Researcher: The target is bacterial small ribosomal subunit protein bS20: MPNIKSAKKRVLVSKRRNAENTAKKSRVKTAVKKYNAAIAAGDVALAEQLLPATVSVIDRATSDGVFHPNTAARKKATLCRALDKLKKNA

The starting binder is a nanobody: EVQLVESGGGLVQAGGSLRLSCAASGRTSSIAYMGWFRQAPGKERTFVARIVSSTGSTYYADSVKGRFTISRDNAKNTVYLQMNSLKPEDTAIYYCAAAEPTPTYPIIAYWGQGTQVTVSS

Folding the sequences together gives this model.
Amino acid sequence: MPNIKSAKKRVLVSKRRNAENTAKKSRVKTAVKKYNAAIAAGDVALAEQLLPATVSVIDRATSDGVFHPNTAARKKATLCRALDKLKKNA
Amino acid sequence: EVQLVESGGGLVQAGGSLRLSCAASGRTSSIAYMGWFRQAPGKERTFVARIVSSTGSTYYADSVKGRFTISRDNAKNTVYLQMNSLKPEDTAIYYCAAAEPTPTYPIIAYWGQGTQVTVSS
Repeated sequence: MPNIKSAKKRVLVSKRRNAENTAKKSRVKTAVKKYNAAIAAGDVALAEQLLPATVSVIDRATSDGVFHPNTAARKKATLCRALDKLKKNA
Repeated sequence: EVQLVESGGGLVQAGGSLRLSCAASGRTSSIAYMGWFRQAPGKERTFVARIVSSTGSTYYADSVKGRFTISRDNAKNTVYLQMNSLKPEDTAIYYCAAAEPTPTYPIIAYWGQGTQVTVSS
């Protein structure tokens, strides 16, 4: 039988970890949104300026366990493809 | 709904300078950016420079960076390309272009008729 104290502790730790992960996901979402706005405006210079910081926020969240490495790689690849497409469509 | 008219092309010696103008008329409020492309004889049309309408942010092809400057006069809806240190390789028809916004990224929807730039040795 599971230890009731251990189950209660796991529930509390899980709740705190979920709140922390939500905040970290929100920071990633905000950075990606700012970057995507630059892409939508056709602003290559601003997108190039924002890309390193946006990648850093994703990498930091991934290191903290918020994203699987494959998910983080896909997110970063999407950012890079958008910029490349904008440059090529120029 | 947008019309683009280029001017300022001509013949110039290598090392010289030339300034192109592109006047936009019509529904100019829907333009996300304006820019310049060029097409050398027998080659594909290639990107030269662009300027974002809302921010004035600029972007240049590597081959012209440091020699060409794109600018805009918002009051006249006119974009300029200052071309310095011209080379024979810059010889081309120069086209003004304007892009409309889409949900993801702007798409070029309007082209001018082109203006010839010839750089002699």

Which site are we discussing?

Modeller: On the target, it spans helical residues N36 and I39 to A41, a turn at G42 and D43, and helical V44 to L46. It also includes helical R81, A82 and K85 to K87, plus terminal A90. Numbering runs sequentially along each chain, without an antibody scheme. All structures and binding outcomes here are computed, and only experiments could confirm them.

Researcher: I'm tempted to drop V52I, in the binder's CDR2. Would I miss a better binder?

Modeller: The starting design, our reference, has no reliable placement on the target, so none of its residues has assignable contacts. Drop it; predicted binding declines. The variant cannot be placed either, leaving the decline unexplained.

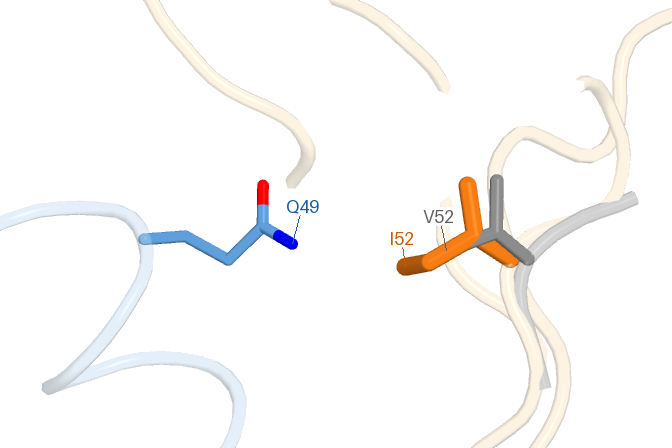
V52I near target Q49, with the old binder laid onto the new pose, the old side chain gray, the new one orange and target residues blue. In every panel, a dashed line is a polar contact in that particular model; the discussion ignores those that don't recur across predictions.

Researcher: What is the expected outcome of Y105G with I108L, both in CDR3?

Modeller: Likely comparable to the reference, so neither is kept. G105 grazes target I39 and A40, while L108 finds no consistent partner.

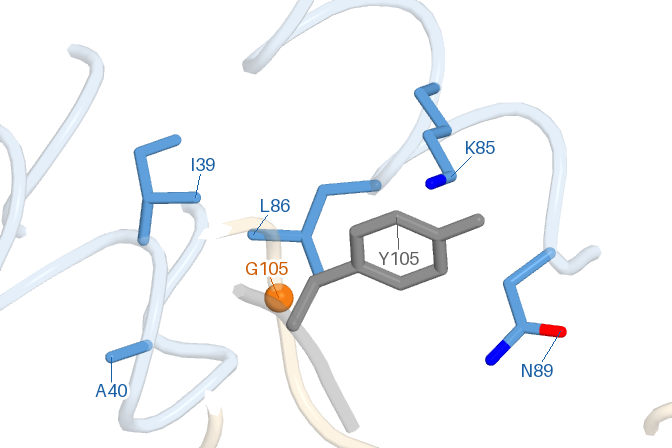
Y105G with target I39, A40, K85, L86 and N89.

Researcher: Is the binder worse after T55Y in CDR2 and Y105P in CDR3?

Modeller: Yes, it is predicted to bind worse. Its placement is uncertain, and neither replacement can be blamed individually.

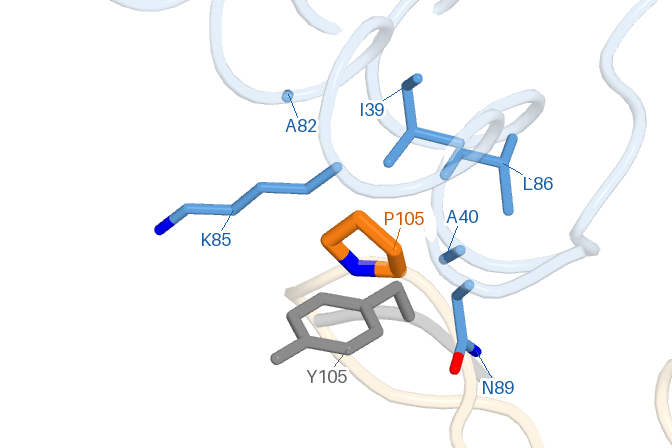
Y105P with target I39, A40, A82, K85, L86 and N89.

Researcher: If the reference acquires Y33D in CDR1, which way would binding move?

Modeller: Downward, the prediction says. An aromatic ring gives way to a short acid, but there are no dependable contacts to explain the effect.

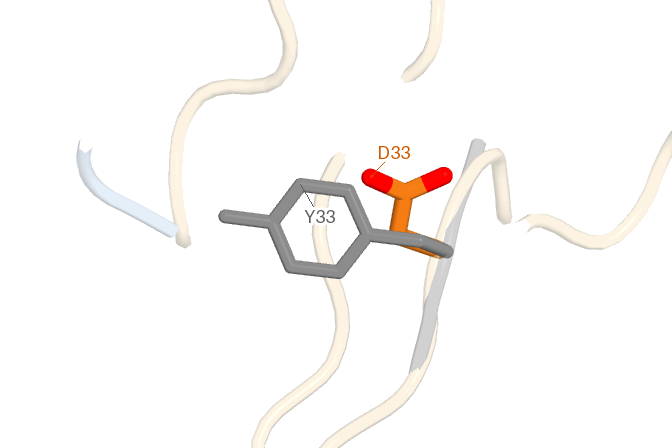
Y33D, with the old binder laid onto the new pose and no target residue close enough to draw.

Researcher: Gain, loss or no change from V52I combined with T104I in CDR3?

Modeller: A predicted loss. Both add hydrophobic bulk, though where it would sit against the target is unresolved.

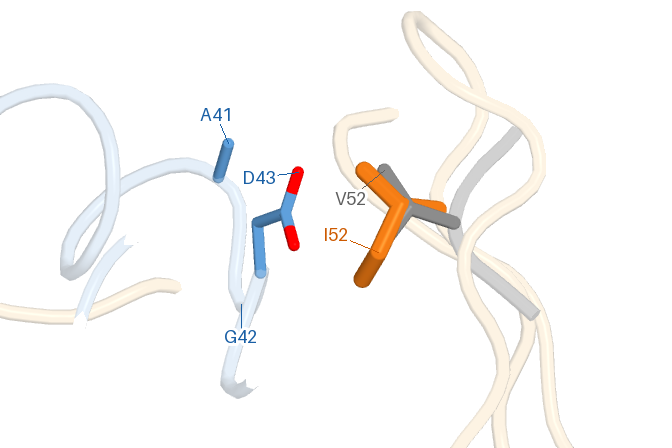
V52I with target A41, G42 and D43.

Researcher: Do Y59F in CDR2 and Y105S in CDR3 make a weaker binder?

Modeller: No, modelled binding is about unchanged, and the reference stays. This variant also lacks a clear orientation, so it says little about either tyrosine's role.

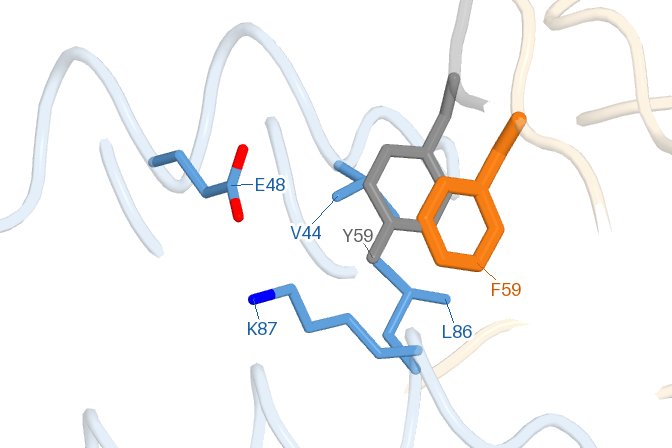
Y59F with target V44, E48, L86 and K87.

Researcher: Would leaving T104Y off the panel mean missing a better binder?

Modeller: No, leave it off; binding is expected to fall. The larger aromatic side chain brings no trustworthy placement, and the cause is unclear.

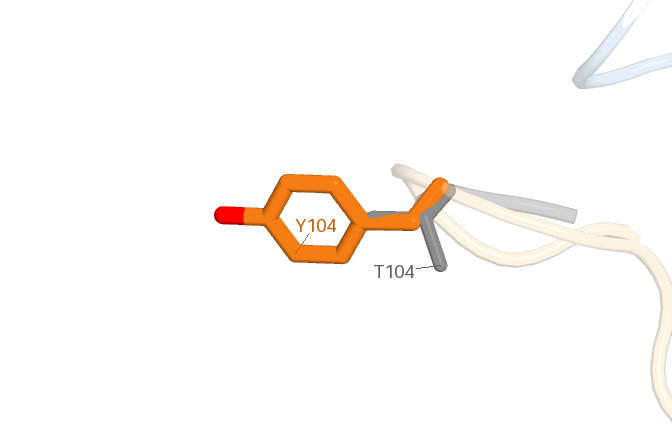
T104Y, with no target residue close enough to draw.

Researcher: Give me the expected outcome of R50I with Y59W, both in CDR2.

Modeller: Likely impaired relative to the reference. The pair removes a positive charge and enlarges a ring, but the complex is too uncertain to suggest which matters.

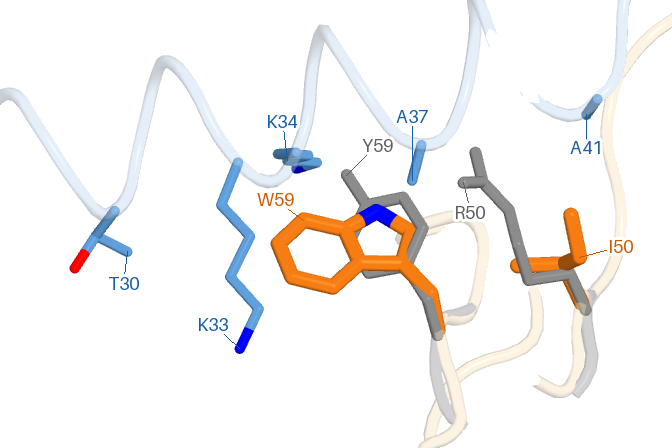
R50I and Y59W with target T30, K33, K34, A37 and A41, the old binder laid onto the new pose.

Researcher: Is it a worse binder than the reference with R50L and Y59M instead?

Modeller: Yes, computed binding is worse, again without an interpretable interface. The starting design remains the reference.

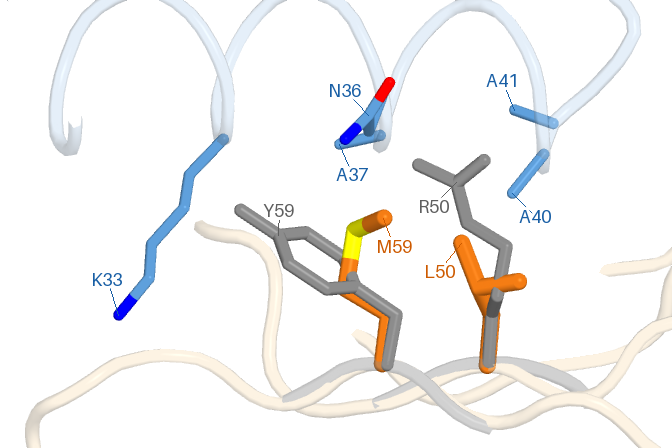
Y59M and R50L with target K33, N36, A37, A40 and A41, the old binder laid onto the new pose.

Researcher: Suppose the reference acquires S57N in CDR2. Where would binding go?

Modeller: S57 has no assignable partner beforehand. Predicted binding moves sharply upward, and this variant becomes the reference. The nanobody now has a defined placement, with N57 hydrogen bonding to target D43 and resting against both it and target A45. Asparagine reaches farther than serine, and its amide can donate a hydrogen bond to an acidic partner, which plausibly anchors CDR2 at the target's turn.

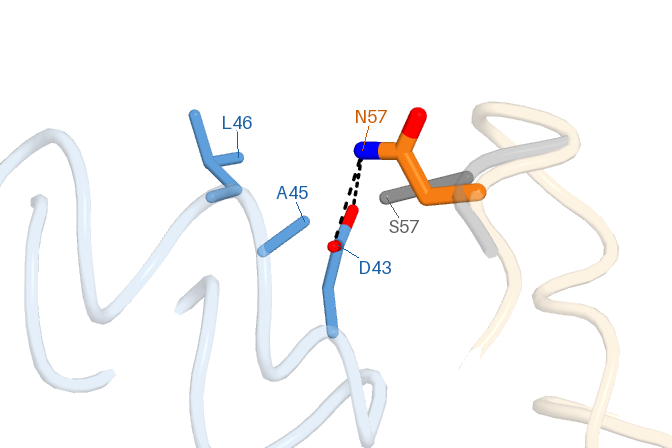
S57N with target D43, A45 and L46.

Researcher: On that background, gain, loss or no change from V52I with Y59M?

Modeller: V52 lies against target D43, and Y59 against target V44, K87 and A90. The prediction is a large loss. The defined placement disappears. Isoleucine may crowd the turn, or flexible methionine may substitute poorly for a broad ring; the pair cannot separate those possibilities.

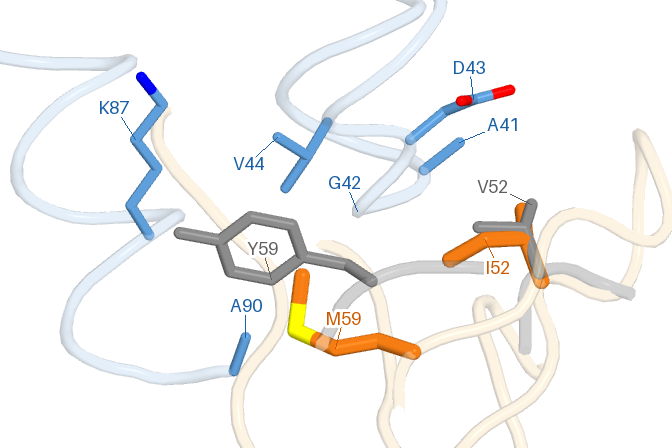
Y59M and V52I with target A41, G42, D43, V44, K87 and A90.

Researcher: Does T104D weaken the binder?

Modeller: T104 only brushes target I39 and A40. Yes, it is predicted to be weaker. D104 keeps those light contacts, but binder Y59 loses its packing against target A90. A charge may be poorly accommodated beside these nonpolar residues. Since the isoleucine and tyrosine variants also fare worse, threonine's small size and mild polarity may both matter.

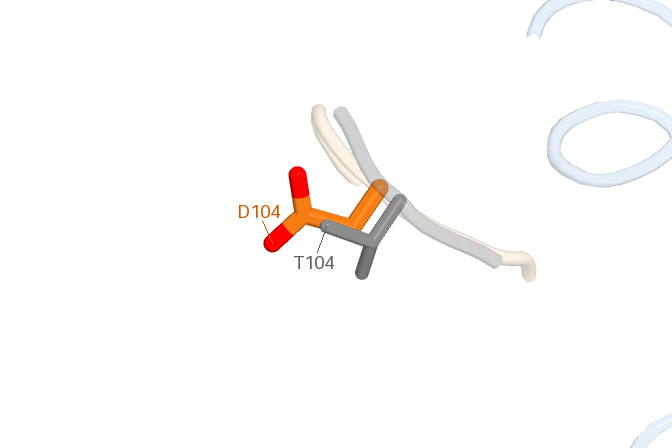
T104D, with no target residue near enough to show.

Researcher: I'm inclined to skip S54R in CDR2 with T102G in CDR3. Would I miss a better binder?

Modeller: S54 grazes target A41, and T102 grazes target A40. Yes, keep the pair; predicted binding improves, and both join N57 in the reference. R54 has no persistent contact, and G102 still just reaches target A40. The gains lie elsewhere: binder R50 packs against target G42, binder P101 against target A40, and binder Y59 hydrogen bonds to the backbone of target K87. Glycine might let CDR3 settle closer, but neither replacement can take the credit alone.

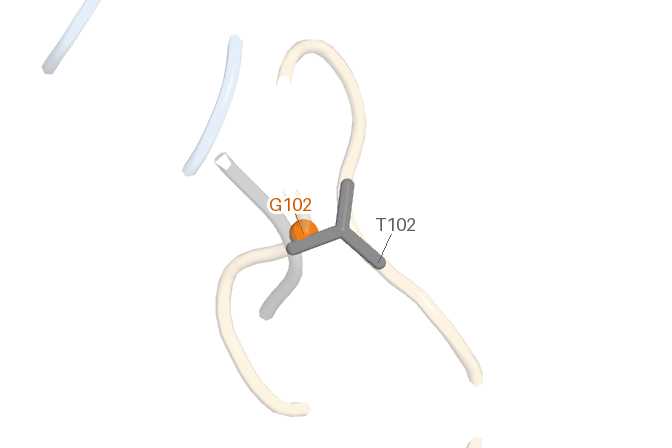
T102G, with no target residue close enough to draw.

Researcher: What should we expect from S29D in CDR1 together with T104D?

Modeller: S29 has no stable target contact, while T104 now shares a backbone-to-backbone hydrogen bond with target A40. Expected binding is impaired relative to the reference. D29 remains unengaged, and D104 loses that bond, only skimming target I39 and A40. Binder Y33 gains packing against target G42, but the new Y59 hydrogen bond and P101 packing vanish. T104D is the likelier cause, given its effect alone, though S29D may contribute.

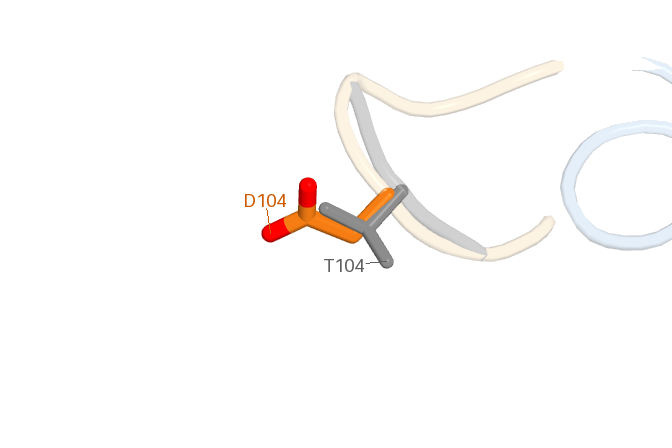
T104D, with no target residue within drawing range.

Researcher: Is the binder worse after Y105F?

Modeller: Y105 sits against target I39, A82 and K85. No, predicted binding is about the same, and the reference keeps tyrosine. F105 retains those contacts and adds target L86, while binder Y59 loses its hydrogen bond to target K87. The ring seems to do the packing here, with little need for the hydroxyl.

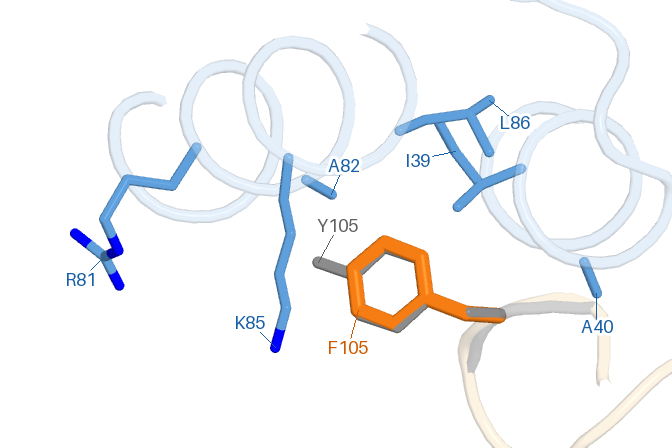
Y105F with target I39, A40, R81, A82, K85 and L86.

Researcher: If the reference takes on P106N in CDR3, which direction would binding move?

Modeller: P106 nestles against target A40, G42 and L86. Predicted binding moves steeply downward. The nanobody can no longer be placed reliably. Proline probably offers both a nonpolar surface and a constrained loop shape, and asparagine supplies neither.

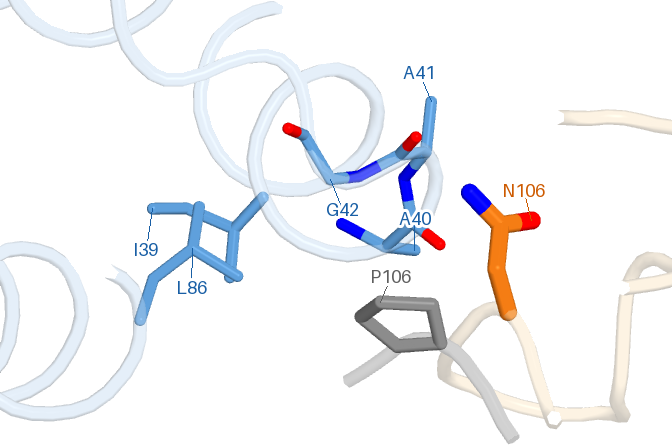
P106N with target I39, A40, A41, G42 and L86, the variant laid onto the earlier design's pose.

Researcher: Gain, loss or no change from Y33V in CDR1 with R50T in CDR2?

Modeller: Y33 lightly touches target A41, G42 and A90. R50 hydrogen bonds to the backbone of target G42 and packs against it and target A90. A large loss is predicted, and no dependable placement remains. Threonine is probably too short to reproduce arginine's bond, although losing the Y33 ring could also matter.

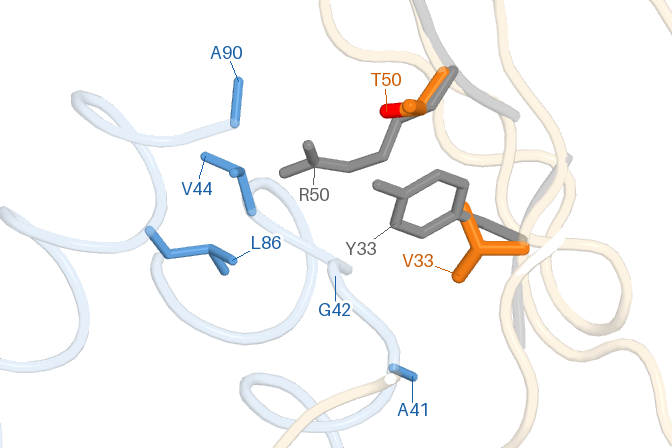
R50T and Y33V with target A41, G42, V44, L86 and A90, the variant laid onto the earlier design's pose.

Researcher: Which design comes out best overall?

Modeller: The one carrying S54R, S57N and T102G. It is predicted to bind far better than the start, with moderate confidence in its interface. Its sequence is: EVQLVESGGGLVQAGGSLRLSCAASGRTSSIAYMGWFRQAPGKERTFVARIVSRTGNTYYADSVKGRFTISRDNAKNTVYLQMNSLKPEDTAIYYCAAAEPGPTYPIIAYWGQGTQVTVSS

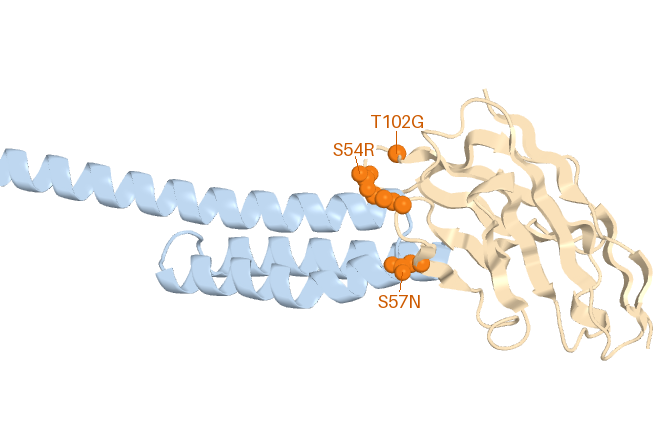
The whole final complex, with the target pale blue, the binder pale orange and the side chains that differ from the start as orange spheres.

Researcher: What does this target want from a binder?

Modeller: The predictions favor hydrogen bonds to the target's turn, surrounded by close packing on its helices. The clearest preference is asparagine at binder position 57, which bonds to target D43, as does binder T55, with compact V52 packed alongside. Position 50 appears to suit a long donor like arginine that reaches the backbone of target G42. Tyrosine at 59 covers target V44, K87 and A90, while framework F47 meets target A90 and binder A32 meets target A41.

In CDR3, they favor threonine at 104 with its backbone bonded to target A40, an aromatic ring at 105 and proline at 106, supported by P101. R54 and G102 are favored as a pair, apparently indirectly.

They argue against aspartate or added bulk at binder position 104, asparagine at 106, isoleucine at 52 and aspartate at 33. Replacing R50 or removing the Y59 ring also looks risky, although that evidence comes only from paired replacements.